# Reading a Helical Groove: Nanobody Loops on the Repressor CzrA

Some protein surfaces ask a binder to do two jobs at once. The site here, on the bacterial transcriptional repressor CzrA, is built almost entirely from helices. It offers greasy side chains (Leu32, Leu35, Met39, Leu91, Cys94, Cys98), but acids sit among them (Asp40, Glu92, Glu95, Glu102), as do the bases Arg36 and Arg99. A binder has to cover the nonpolar parts without leaving the charged groups poorly matched.

The target is CzrA: MTQGPERHAIPSDDALALVADRFRALADPLRLRLLRELMDGERSVQELVSRTGILQPSVSKHLAVLRAEGIVLRRPRGASVFYSIADPSVLELCEIVCRGLERRLSGHLEALSRPATRRSARR

The binder is a nanobody, a single antibody domain that makes contact through three loops, CDR1, CDR2 and CDR3. Its residues are numbered straight along the chain, not by an antibody scheme.

The starting nanobody, our first baseline: QVQLQESGGGLVQPGGSLRLSCAASGLTLSYYWASWYRQAPGKERELVATTSPIGTIIQYADSVKGRFTISRDNAKNTVSLQMNSLKPEDTAVYYCNLYSRFLRGGANYWGQGTQVTVSS

The two are predicted to dock like this:
Amino acid sequence: MTQGPERHAIPSDDALALVADRFRALADPLRLRLLRELMDGERSVQELVSRTGILQPSVSKHLAVLRAEGIVLRRPRGASVFYSIADPSVLELCEIVCRGLERRLSGHLEALSRPATRRSARR
Amino acid sequence: QVQLQESGGGLVQPGGSLRLSCAASGLTLSYYWASWYRQAPGKERELVATTSPIGTIIQYADSVKGRFTISRDNAKNTVSLQMNSLKPEDTAVYYCNLYSRFLRGGANYWGQGTQVTVSS
């Protein structure tokens, strides 16, 4: 065992590649939708298909990407397979990014708003 | 069903301490921003302290910095507020709030509140 990375505050180039892989796993709207469906607890693949409308081969493929990065856990239970959030830090990252987007979009709306049309656009 | 139950309020002398607790049920706390708000009579509800879902971001109102500490225990599904060096200006009803912007488009849960009174 050589000098450990605990002597450095900055990740090595190899560690940066691992970090990038985790961001890459999140860079897909369908995977983000699947993560949202898992917020309230574990769900089977069939439940995820039903709730998202994404075809099962695509759901399974996306879950495999998330699982490979340790973002979700796969739990067989009887005849069904369930998935759940394994890494809560992923949800925190998404919340941080979404808050930043909210501020940017709100700033745009404030700069452009004051027309009478703003009062009813909601859904 | 989601329920938030605050506890730990009461009457305390200036300079004293209280610890508020918020027990959450019906959800997984680590998916939510957890915050304490307070509302004094005749005033608007104001943010006191907030912590991100796993606690890497913590923010306080300027009026309570250095005196109050928010903490979360995701394993026990509880959020706490340690309040030290209490002042009469801290008198208010304190509310626990859980919020998730990303997953539920603004899921937003409030407790019923607990009274804190700082008086000699």

Every structure and every verdict below is a structure prediction model's opinion of the interface; none was measured in a lab.

## The polar contacts at Glu92 and Glu95

The first mutant is S100Y, in CDR3. The modelled interaction gets weaker, and the baseline stays. Ser100 hydrogen-bonds to the target's Glu95 in the baseline; with Tyr100, the model finds no placement it trusts. A likely reason is size: tyrosine is far bulkier than serine, and the small side chain already had a polar partner.

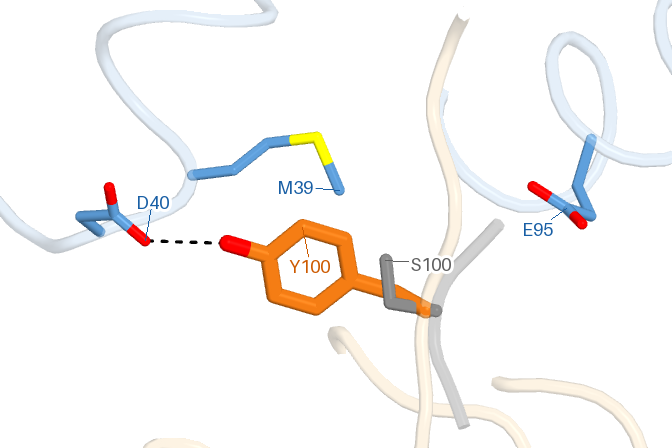
Close-up of S100Y, with the old side chain in gray, the new one in orange and the target's Met39, Asp40 and Glu95 in blue. The close-ups each come from a single predicted structure, whose polar contacts are dashed; the text counts only contacts that most of the models share.

T56I moves to CDR2. Predicted binding is weaker, so the baseline is unchanged. Thr56 both touches Glu92 and hydrogen-bonds to it. Isoleucine is nonpolar and cannot offer that bond, which probably matters beside an acid. The new side chain has no reliable modelled position.

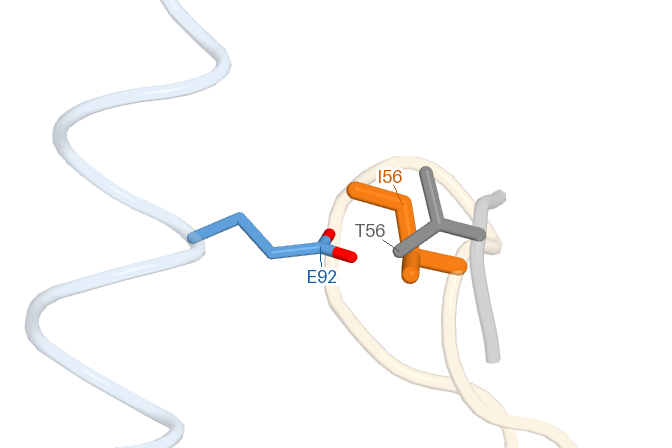
Close-up of T56I beside the target's Glu92.

T56V tests the same position with a side chain much closer to threonine in size. Again the modelled interaction is weaker, and the baseline holds. Valine is nearly threonine with its hydroxyl swapped for a methyl, so the lost hydrogen bond to Glu92 is the simplest inference for both mutants. Here too, the model commits to no clear pose.

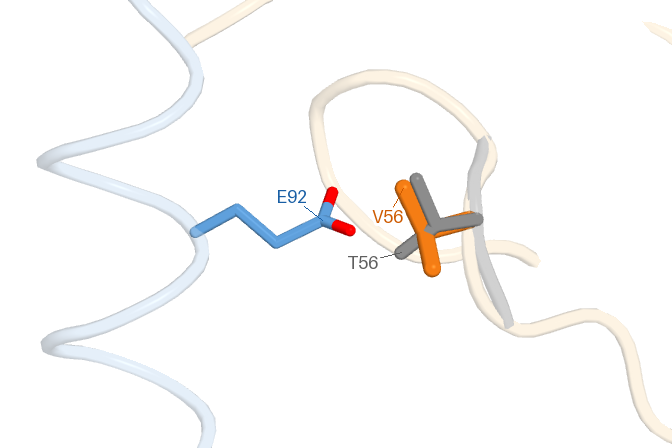
Close-up of T56V beside the target's Glu92, with the mutant laid onto the earlier design's pose.

## CDR3 and the leucine, methionine and cysteine surface

The next mutant combines Y32L/T56D/F102L/L103P. Predicted binding is weaker, and none of the four mutations is kept. In the baseline, Phe102 lies against Leu32, Arg36, Cys94, Glu95 and Cys98, Leu103 covers Met39 and Leu91, and Thr56 holds Glu92; Tyr32 has no steady contact. One plausible problem is T56D, which puts a negative charge near the acidic Glu92, but the mutations came together and the blame cannot be divided.

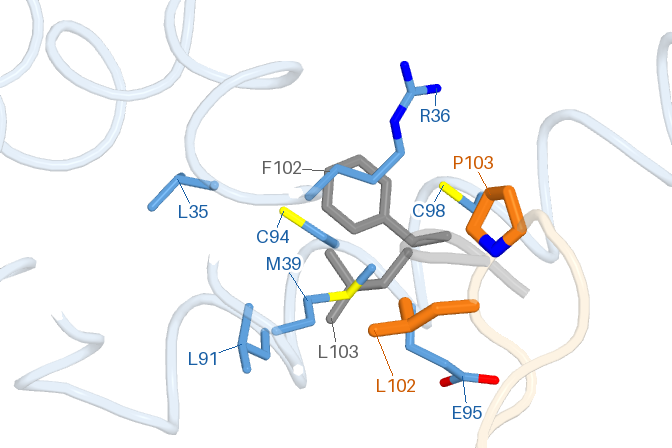
Close-up of F102L and L103P near the target's Leu35, Arg36, Met39, Leu91, Cys94, Glu95 and Cys98.

R104P changes one CDR3 residue. The modelled interaction gets stronger, and Pro104 joins the baseline. This costs something: Arg104 had a salt bridge with the target's Asp40 and contact with Met39, while Pro104 touches only Arg36. But the pose shifts, and Phe102 gains Leu35 and Met39 as it gives up Glu95. Perhaps the extra nonpolar contact outweighs the lost charge pair.

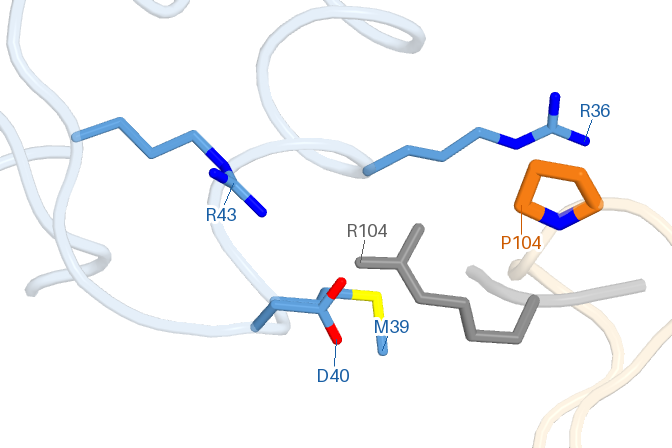
Close-up of R104P near the target's Arg36, Met39, Asp40 and Arg43.

I54T/S100A/F102P/L103A spans CDR2 and CDR3. Predicted binding is far weaker, and the baseline keeps its residues. Before the change, Ile54 covers Pro88, Ser89 and Glu92, Ser100 hydrogen-bonds to Glu95, Phe102 spreads over a broad nonpolar area, and Leu103 touches Met39. All four replacements lack a dependable pose. Together they remove much nonpolar surface, a reasonable explanation for the size of the drop, though not one that singles out a mutation.

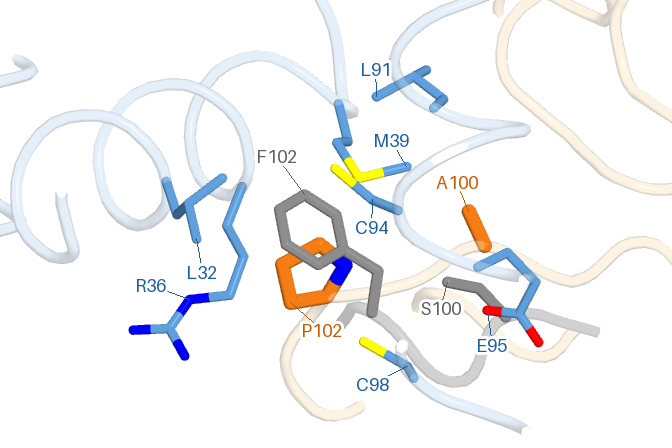
Close-up of F102P and S100A near the target's Leu32, Arg36, Met39, Leu91, Cys94, Glu95 and Cys98.

W33K/P53V/F102R/P104W touches all three loops. The modelled interaction gets far stronger, and all four mutations enter the baseline. Trp104 now covers Leu32, Leu35, Arg36, Met39, Cys94, Glu95 and Cys98, ground that Phe102 largely held before. Arg102 instead makes a backbone hydrogen bond to Glu102. Val53 keeps its contact with Glu92 and adds a backbone hydrogen bond there, while Lys33 gives up Trp33's contacts with Glu95 and Arg99. Tryptophan's large aromatic surface suits this nonpolar area, but no mutant separates its share from the others'.

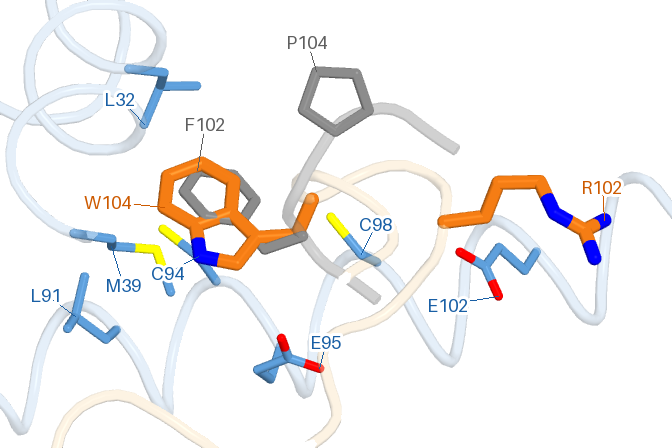
Close-up of F102R and P104W near the target's Leu32, Met39, Leu91, Cys94, Glu95, Cys98 and Glu102, with the old binder laid onto the new pose.

## CDR1 and CDR2 alongside CDR3

Y31R/Y32G/S100T/W104F changes CDR1 and CDR3. Predicted binding is far weaker, and the baseline is retained. Tyr31 had been resting on Met39, Ile85 and Leu91, and Tyr32 on Met39, with a hydrogen bond to that residue's backbone. Ser100 only grazed Glu95. In the mutant, no new side chain is placed with confidence. Losing both tyrosines removes aromatic surface, and phenylalanine is smaller than tryptophan; either could contribute.

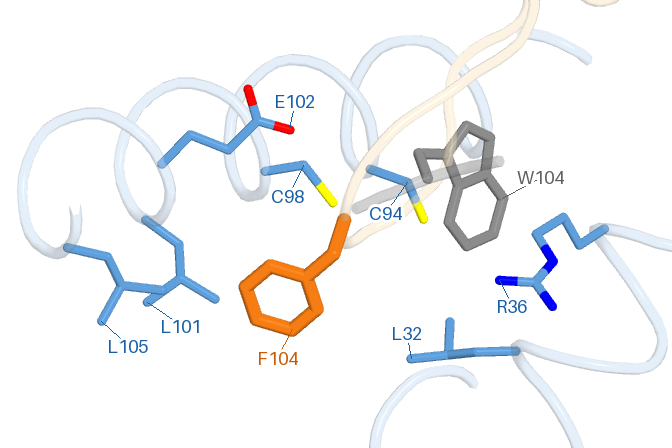
Close-up of W104F near the target's Leu32, Arg36, Cys94, Cys98, Leu101, Glu102 and Leu105, with the mutant laid onto the earlier design's pose.

I57N sits near the end of CDR2. Predicted binding is about the same, and the baseline keeps Ile57. Neither isoleucine nor asparagine makes a steady contact with the target, so a swap from nonpolar to polar probably has little to act on.

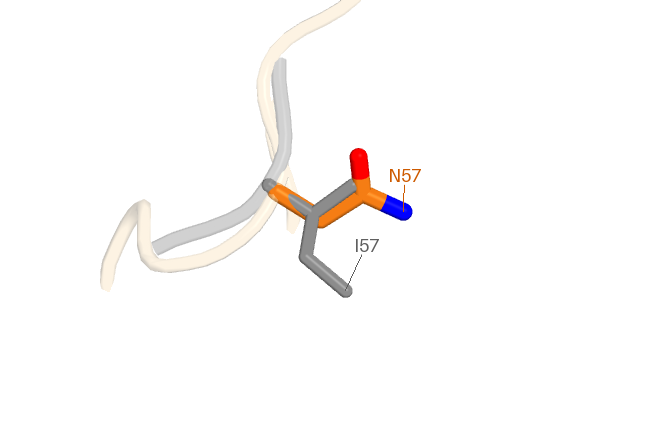
Close-up of I57N, where no target residue is close enough to be drawn.

S52F/V53I/R102G/L103D returns to CDR2 and CDR3 together. The modelled interaction gets far weaker, so nothing is carried forward. In the baseline, Ser52 hydrogen-bonds to Glu92, Val53 touches the same acid, and Leu103 lies against Cys98, Leu101 and Glu102. The mutant's contacts cannot be read with confidence. Aspartate is a suspect, since it brings negative charge to a place beside Glu102 where a nonpolar side chain had been, but three other mutations came with it.

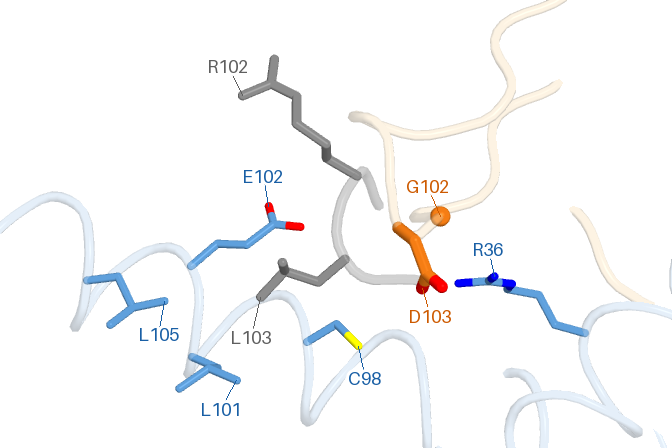
Close-up of L103D and R102G near the target's Arg36, Cys98, Leu101, Glu102 and Leu105, with the mutant laid onto the earlier design's pose.

## Arg101 and Leu103

R101L is a single CDR3 mutation. Predicted binding is weaker, and Arg101 stays in the baseline. That arginine forms a salt bridge with Glu102 and a backbone hydrogen bond to Glu95, despite lying near the like-charged Arg99. Leu101 keeps only contact with Glu95. Without a positive charge it cannot pair with Glu102, the likeliest source of the loss. Trp104 gains a hydrogen bond to the backbone of Leu91, but the overall prediction still falls.

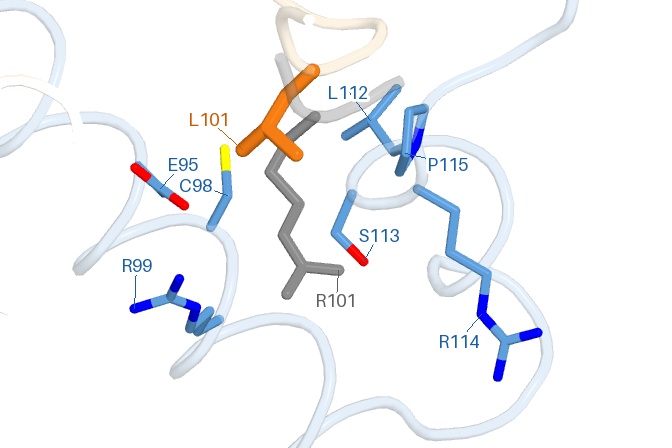
Close-up of R101L near the target's Glu95, Cys98, Arg99, Leu112, Ser113, Arg114 and Pro115.

L103I exchanges one nonpolar side chain for another with the same atoms in a different branching. The modelled interaction is weaker, and Leu103 remains. It had touched Cys98, Leu101 and Glu102 and made a backbone hydrogen bond to Glu102; Ile103 has only slight contact with Arg36 and Cys98. Arg101 gains a salt bridge with Glu95 but loses its contacts with Arg99 and Glu102. The inference is that shape matters here as well as greasiness.

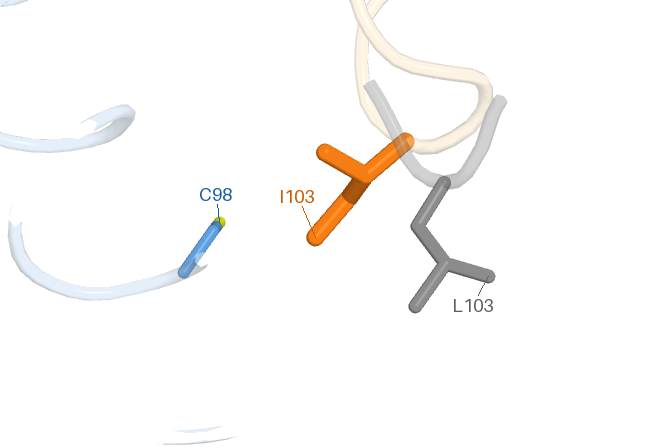
Close-up of L103I near the target's Cys98, with the old binder laid onto the new pose.

## The loop edges and the aromatic contacts

Y99W lies at the start of CDR3. Predicted binding is stronger, and Trp99 enters the baseline. Its own contacts do not explain why: Tyr99 only brushed Glu95, and Trp99 has no steady contact at all. The one recorded gain is elsewhere, where Lys33 now rests against Glu95, a pairing of opposite charges that may help.

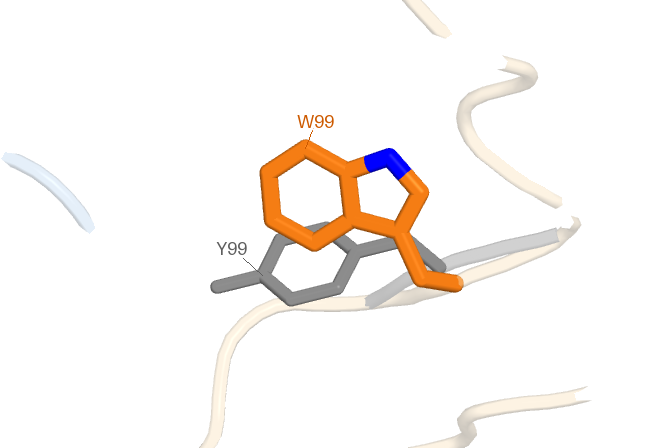
Close-up of Y99W, where no target residue is close enough to be drawn.

Y32F/V53W/G55S/L103P combines mutations from all three loops. Predicted binding is far weaker, and the baseline stands. Tyr32 hydrogen-bonds to the backbone of Met39, Val53 touches Leu91 and Glu92, Gly55 is only marginally near Glu92, and Leu103 keeps its contacts around Glu102. Phenylalanine has no hydroxyl to replace tyrosine's hydrogen bond, which may be part of the loss. The model offers no trustworthy pose to show more.

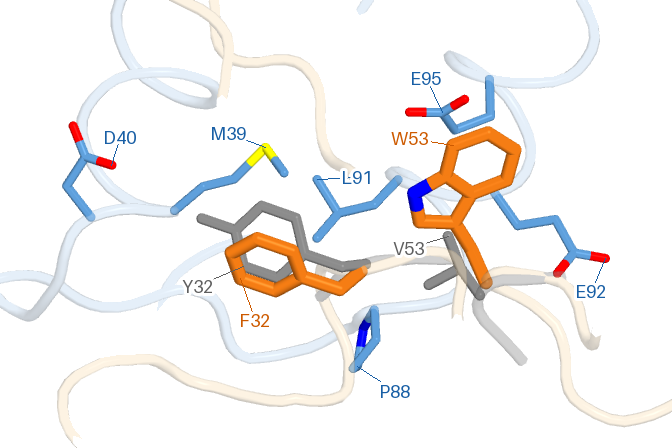
Close-up of V53W and Y32F near the target's Met39, Asp40, Pro88, Leu91, Glu92 and Glu95, with the mutant laid onto the earlier design's pose.

Y31S/Y32F/S52A/W104Y also reaches across the three loops. The modelled interaction gets far weaker, and all four mutations are dropped. They replace Tyr31 on Met39, Ile85 and Leu91, Tyr32 at Met39, Ser52's hydrogen bond to Glu92, and Trp104 across the nonpolar surface. The replacements have no confident placement. Less aromatic surface and fewer polar groups fit the drop, but the shares stay unknown.

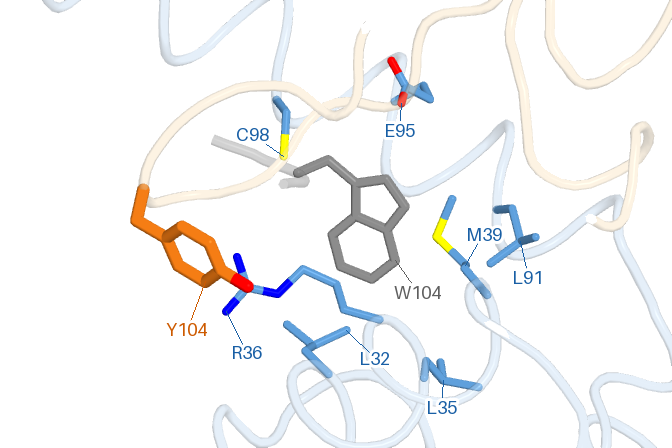
Close-up of W104Y near the target's Leu32, Leu35, Arg36, Met39, Leu91, Glu95 and Cys98, with the mutant laid onto the earlier design's pose.

## The assembled interface

The best design overall is the baseline that took in Y99W. It differs from the start by W33K/P53V/Y99W/F102R/R104W, and its predicted binding is far stronger.

The final nanobody: QVQLQESGGGLVQPGGSLRLSCAASGLTLSYYKASWYRQAPGKERELVATTSVIGTIIQYADSVKGRFTISRDNAKNTVSLQMNSLKPEDTAVYYCNLWSRRLWGGANYWGQGTQVTVSS

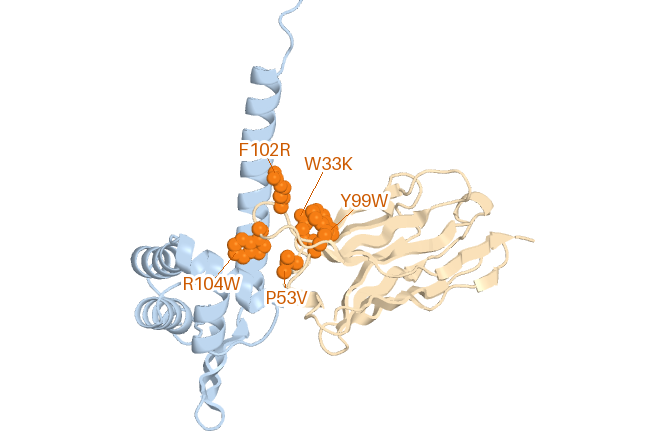
The whole final complex, with the target in pale blue, the binder in pale orange and the side chains that differ from the start as orange spheres.

## What this target wants from a binder

For the nonpolar surface around Leu32, Leu35, Met39, Cys94 and Cys98, the predictions favor a large aromatic at binder position 104. Tryptophan arrived in a much stronger mutant, and phenylalanine and tyrosine appeared only in much weaker ones, but always with other mutations. The clean result is that proline beats arginine there, even at the cost of a salt bridge. Position 103 favors leucine: isoleucine alone is weaker, and proline, alanine and aspartate all came in losing combinations.

The acids want polar or positive partners. Threonine at 56 suits Glu92, and isoleucine and valine each weaken the prediction on their own. Arginine at 101 suits Glu102 and Glu95, where leucine falls short. Serine at 100 is safer than tyrosine. Keeping Ser52, Tyr31 and Tyr32 is also favored, more tentatively, because their replacements were tested only in groups. Lys33, Val53 and Arg102 belong to a successful combination, so their separate worth is open.

Position 57 appears tolerant, at least of asparagine. Trp99 helps in the model for reasons the contacts leave unclear. What the predictions advise against is trading hydrogen-bonding groups for greasy ones beside Glu92, removing the positive charge at 101, and changing several contact residues at once when the aim is to learn which one matters.